The target is a HEAT repeat domain-containing protein from Actinomycetes.

Target sequence: MERLANLAAPLAAPGLGEVLCSIIERDISGLNTEDLVEILGDIGASEAAGSIFRMLQRRIAFDKPAYWLAQKSILALSEFGTEEADEYLRDMTRSDWPDPVRWHAAVALCVEDDLGFDEDRMLGHS

Starting minibinder: SLEELAALKRAVSEAVDRAETLAEVRAIMRYFDRAARAQFRGDLDLDHRFTHFLLKVLREWRERHQ

Here is the predicted structure of the unmutated complex.
Amino acid sequence: MERLANLAAPLAAPGLGEVLCSIIERDISGLNTEDLVEILGDIGASEAAGSIFRMLQRRIAFDKPAYWLAQKSILALSEFGTEEADEYLRDMTRSDWPDPVRWHAAVALCVEDDLGFDEDRMLGHS
Amino acid sequence: SLEELAALKRAVSEAVDRAETLAEVRAIMRYFDRAARAQFRGDLDLDHRFTHFLLKVLREWRERHQ
């Protein structure tokens, strides 16, 4: 039961980020991609930013209505804190993306006020 | 409910105030994200509001610990 958690936490194995990137880029059926993205964020695998972004582009149409995969992806990109990750987050604020995703990405970049995004409007309250 | 949302936000804030490392903050956020998902079950408004809060918590913590 604890074996996978114990293996992941204490080892932080070199190359884990590369393996997980390969897995999410292949879009392998039957895997919990949200968990894989969460792990990438936990280990600080900032090289995964592009892999996460491309995976989300492919899957965003299936992520509605909760957008949980998008939420995990934005959290991971935000946790990386790199210029590359921020460029991807900036792209996700654009009109090509669903409003909740655009809003979350803008919050992660601290630009929601600059772009005129406010919580009630983006969530349909006003 | 908004009361439940406020309670979770408070719990996150209290836990994060004690955190000394980014890894601790990430663990706290992961735990409470899963708790909120279970508690809010399909209430997209509450779920999105909580995610907004978590992103702000992460941003604020980084600013304090630069």

Nothing here was measured in a lab: the structures and the effect of every mutation are computed predictions.

## Variant 1: R62E

R62E is predicted to diminish binding severely, so the starting design remains the running best. R62, late in binder helix 3, lies against target E79 and hydrogen-bonds to its backbone. With glutamate there, the binder cannot be placed reliably. Repulsion between neighbouring carboxylates is a likely cause.

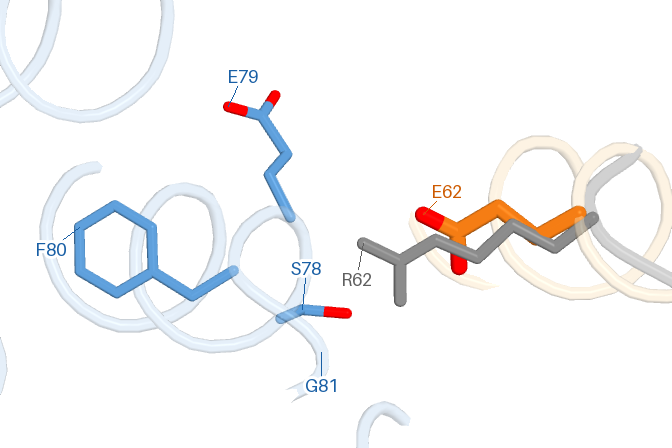
R62E laid onto the earlier pose near target S78 and E79, with the old side chain gray, the new one orange and target residues blue. Each close-up shows one of several predicted models, with close polar atoms joined by dashes; only those that persist from model to model count as bonds in the text.

## Variant 2: H48F

H48F scores far above the starting design and becomes the running best. In helix 3, the histidine touches target H104 and L123. Phenylalanine keeps H104 and trades L123 for A66 and P100, while binder T51 picks up target L75. A nonpolar ring may suit this largely hydrophobic patch better, at least in this background.

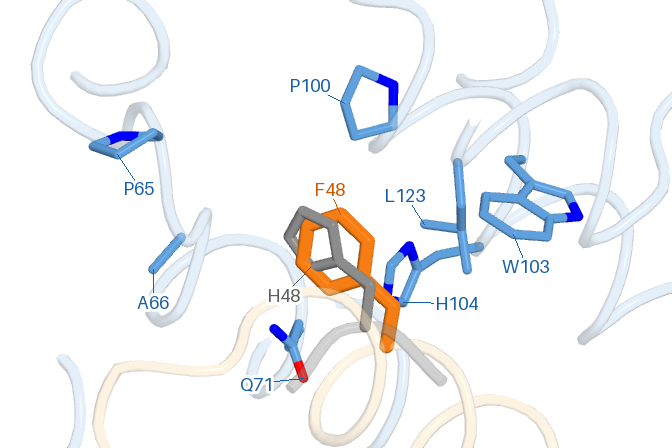
H48F among target A66, P100, H104 and L123.

## Variant 3: K56T

K56T leaves predicted binding essentially unchanged and is not kept. The lysine rests on target V107 and pairs with E112, whereas threonine only grazes V107. Binder F48 also gains target L123. The salt bridge appears dispensable.

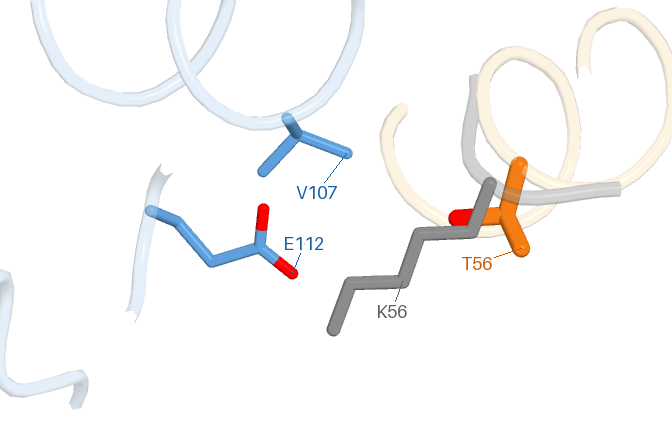
K56T beside target V107 and E112.

## Variant 4: D33S

D33S scores level with the running best and is set aside. In helix 2, a salt bridge to target K72 becomes a hydrogen bond, and binder T51 loses target L75. A neutral polar partner seems to serve the lysine about as well as a charged one.

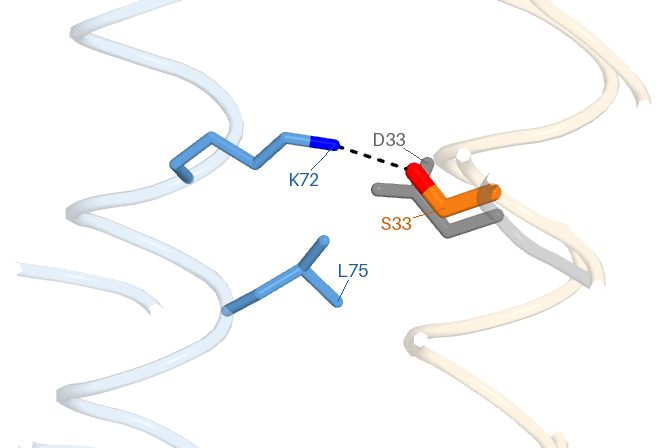
D33S near target K72 and L75.

## Variant 5: T51F+H52A

T51F+H52A is predicted to bind more tightly, and both mutations are carried forward. F51 still lies against target Q71 and H104, but gives up the threonine's hydrogen bond to Q71 and its contact with L75. A52 retains target W103 and loses H104 and V107.

Elsewhere, binder F48 gains target Y67 and L123, and binder R26 bonds to the backbone of target D42. Enlarging one side chain while trimming its neighbour may seat the helix better, but neither mutation can be credited alone.

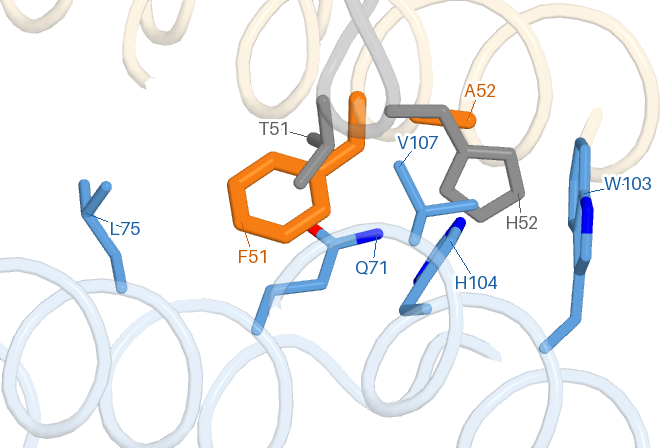
T51F+H52A with target Q71, L75, W103, H104 and V107.

## Variant 6: R26Y+L55F

R26Y+L55F is predicted to destabilize the complex greatly and is dropped. In the running best, R26 forms a salt bridge with target E79 and bonds to the D42 backbone, while L55 nestles among target I74, L75, H104, V107 and A108. The variant has no dependable pose to inspect. Lost charge pairing, crowding of the leucine's pocket, or both could be responsible.

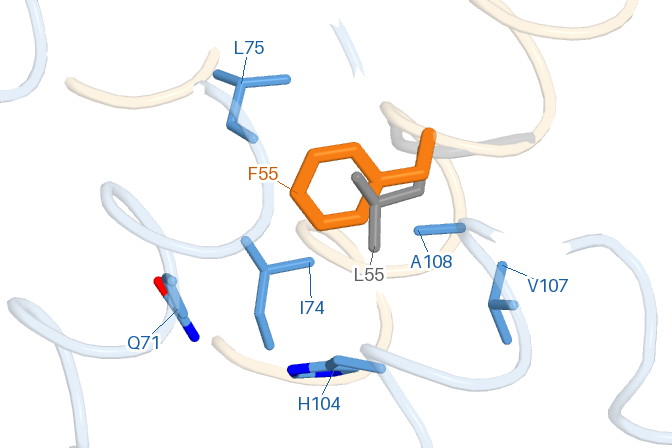
L55F laid onto the earlier pose among target I74, L75, H104, V107 and A108.

## Variant 7: R59E

R59E is a poorer predicted binder, so arginine stays. R59 touches target C110, hydrogen-bonds to the V107 backbone and pairs with E112. Glutamate keeps only the C110 contact. It cannot donate that hydrogen bond, and its charge is probably unwelcome near E112.

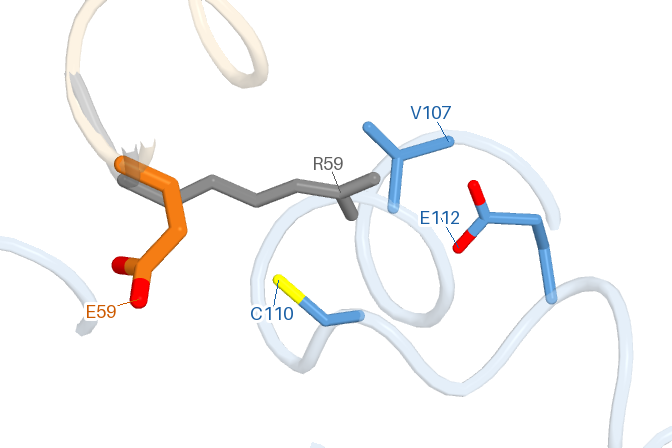
R59E beside target V107, C110 and E112.

## Variant 8: R62H

R62H makes no appreciable difference to predicted binding and is not adopted. The arginine's hydrogen bonds to the backbone of target S78 and E79 disappear, histidine finds no lasting contact, and binder L55 loses target L75. Since these contacts can be spared, the R62E result more plausibly reflects the added negative charge than the missing arginine.

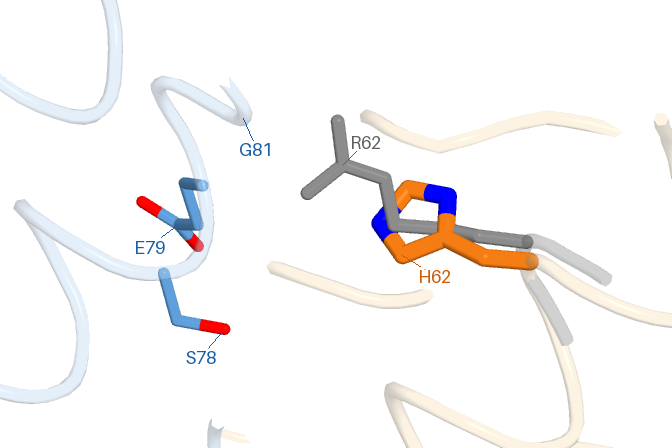
R62H near target S78, E79 and G81.

## Variant 9: K56R

With K56R, predicted binding holds steady, and the running best stands. Arginine keeps the lysine's contact with target V107 and adds a salt bridge to E112. Binder R59, however, loses its own bonds to both of those residues, so the gain may amount to an exchange of partners.

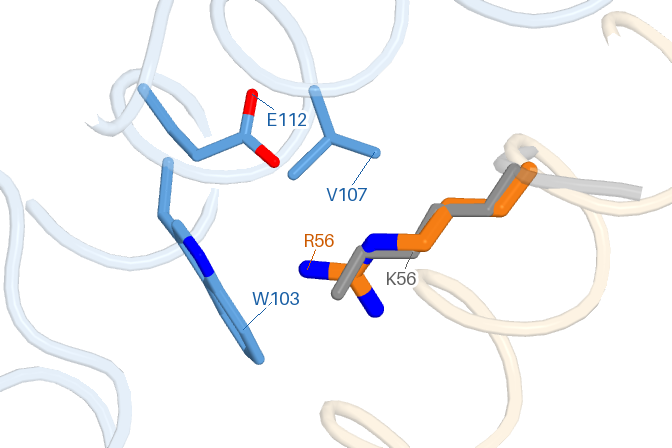
K56R with target W103, V107 and E112.

## Variant 10: D45L+L58M+R62H

D45L+L58M+R62H scores about the same as the running best, and none of the three is retained. L45 swaps the aspartate's hydrogen bond and packing with target H125 for contact with L123. L58 only skims target L75, S78 and E79, and methionine skims E79 alone. H62 again has no stable partner. These positions look tolerant, although opposing effects could cancel.

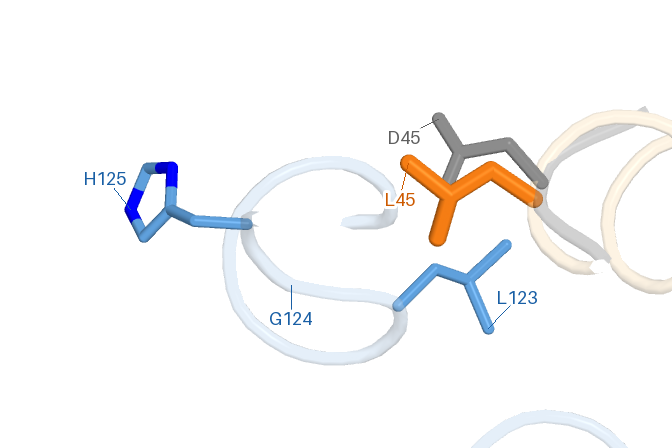
D45L beside target L123, G124 and H125.

## Variant 11: L58R

L58R is predicted to boost binding and joins the running best. Where leucine made glancing contacts, arginine hydrogen-bonds to target S78 and lies along E79. The gain comes even though binder L55 loses target I74 and L75, and binder R26 loses its bond to the backbone of target D42. A long, positive hydrogen-bond donor probably matches this polar, acidic edge better than a hydrocarbon does.

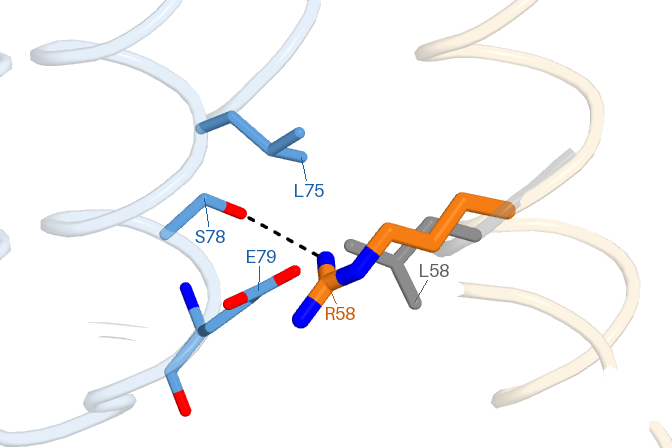
L58R near target L75, S78 and E79.

## Variant 12: L2A+R59N

L2A+R59N is predicted to be neutral and is not carried forward. Position 2, in helix 1, has no persistent target contact with either side chain. N59 loses the salt bridge to target E112 but preserves the V107 backbone bond and the C110 contact. Binder L55 gains target A108, and binder R62 bonds to the backbone of target S78. Position 59 apparently does not need a positive charge.

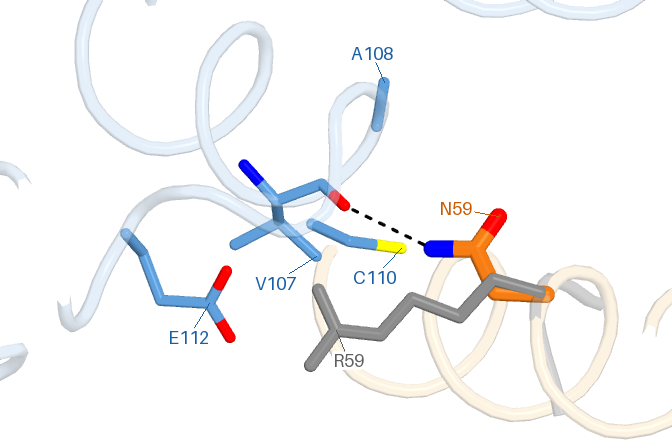
R59N with target V107, A108, C110 and E112.

## Variant 13: L22R+D47Y+R59N

L22R+D47Y+R59N is predicted to stabilize the complex and takes over as the running best. L22 had no regular partner, but R22 reaches target E79 with a salt bridge and a backbone hydrogen bond. D47 hydrogen-bonded to target W68 and Q71; tyrosine packs against both and still bonds to Q71. N59 again keeps target V107 and C110 while giving up E112.

Binder F51, L55 and R62 gain target L75, A108 and the S78 backbone, respectively, and binder M29 loses L75. Because R59N was neutral alongside L2A, the benefit probably involves R22, Y47 or both, but nothing separates them.

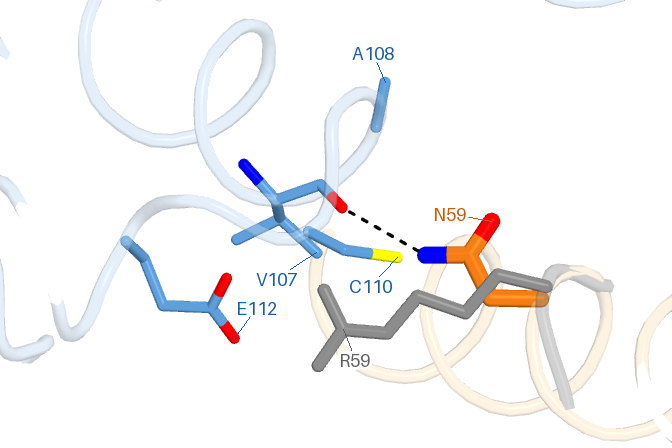
R59N, one of this variant's mutations, near target V107, C110 and E112.

## Variant 14: D33N

D33N neither boosts nor diminishes predicted binding noticeably, so aspartate remains. The salt bridge to target K72 gives way to faint contacts with Q71 and K72. Binder R37 gains a bond to the backbone of target W68 and is no longer close to the like charge of K72, which may compensate. As with D33S, the negative charge looks optional.

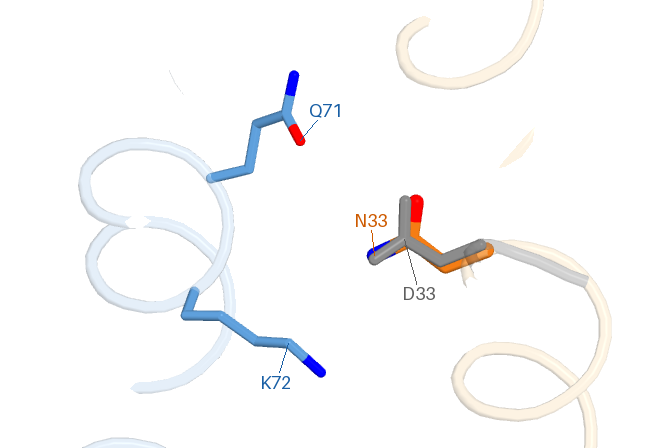
D33N beside target Q71 and K72.

## Variant 15: R37V+N59Y

R37V+N59Y scores below the running best and is discarded. Valine keeps target W68 but loses the salt bridge to E34. Tyrosine keeps target C110 but loses the V107 backbone bond, as glutamate did.

Elsewhere, target E38 switches from binder R30 to R34 and ends up near the like charge of binder D33. Binder L44 gains target W68, while binder D45 and L55 lose target L123 and V107, respectively. Either mutation could account for the decline.

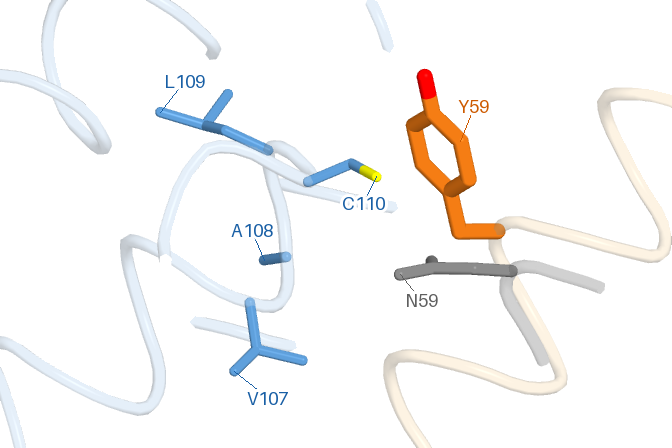
N59Y with target V107, A108, L109 and C110.

## Variant 16: F48H

The reversion F48H scores on a par with the running best, which keeps its phenylalanine. Histidine now holds target A66, P100, H104 and L123, losing Y67 but adding a hydrogen bond to the A66 backbone. The large advantage of H48F thus seems to depend on context. The intervening mutations may have positioned the helix so that either ring fits.

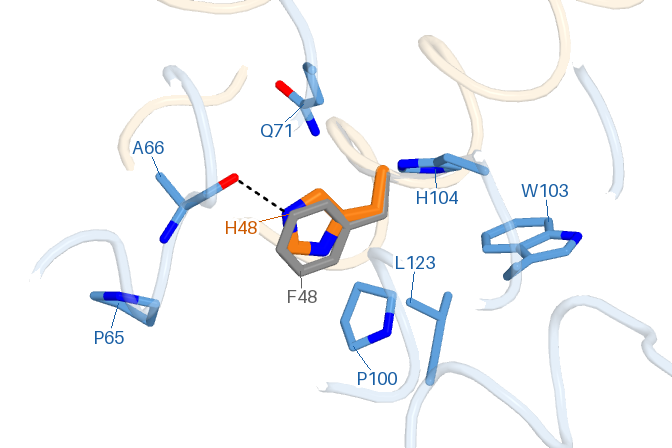
F48H among target A66, P100, H104 and L123.

## Variant 17: R37F+L44W+F51N

R37F+L44W+F51N is predicted to bind more weakly and is not kept. F37 touches target A66 and W68 but forfeits the E34 salt bridge. W44 covers target P65 and A66, as leucine did. N51 retains target Q71 and loses L75 and H104.

Binder D33 gains target W68, and binder R34 pairs with target E38 while approaching the positive K72. The lost packing at 51 and lost charge at 37 are both plausible causes, though no mutation is isolated.

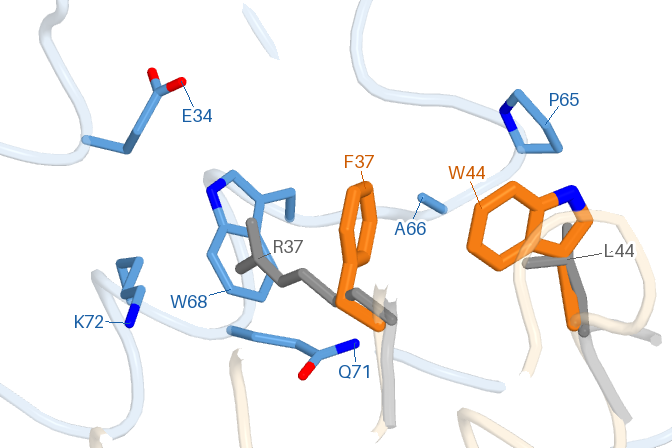
R37F+L44W near target E34, P65, A66 and W68.

## The final design

The overall best is variant 13, which carries L22R+D47Y+H48F+T51F+H52A+L58R+R59N relative to the start. It is a far better predicted binder than the starting design, with a confidently modelled interface.

Final sequence: SLEELAALKRAVSEAVDRAETRAEVRAIMRYFDRAARAQFRGDLDLYFRFFAFLLKVRNEWRERHQ

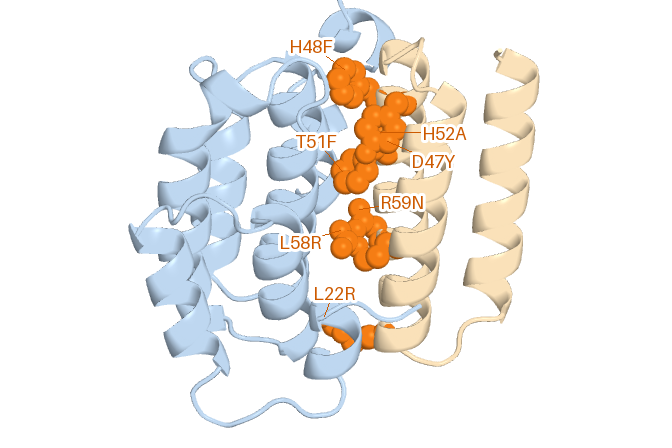
The whole final complex, with the target pale blue, the binder pale orange and side chains that differ from the start as orange spheres.

## What this target wants

The predictions favor a binder whose helix 3 lays rings and nonpolar side chains across target A66, W68, Q71, L75, P100, W103, H104 and V107. Binder position 48 suits a ring: phenylalanine or, in the final background, histidine. F51 with a small A52 is favored as a pair, and Y47 and L55 extend that surface.

Around this core, the predictions favor positive side chains and hydrogen-bond donors. Binder R22, R26, R30 and R37 in helix 2 face the acidic target residues E34, E38, D42 and E79. Arginine at 58 reaches target S78, and either asparagine or arginine at 59 bonds to the backbone of target V107. Binder positions 33 and 56 tolerate the polar replacements tried, and 62 accepts histidine.

The clearest thing to avoid is negative charge at binder 59 or 62, near target E112 and E79. Combinations that remove R26 while enlarging L55, or remove R37 while introducing Y59 or W44 and N51, are also predicted to weaken binding, although each mutation's share is unresolved.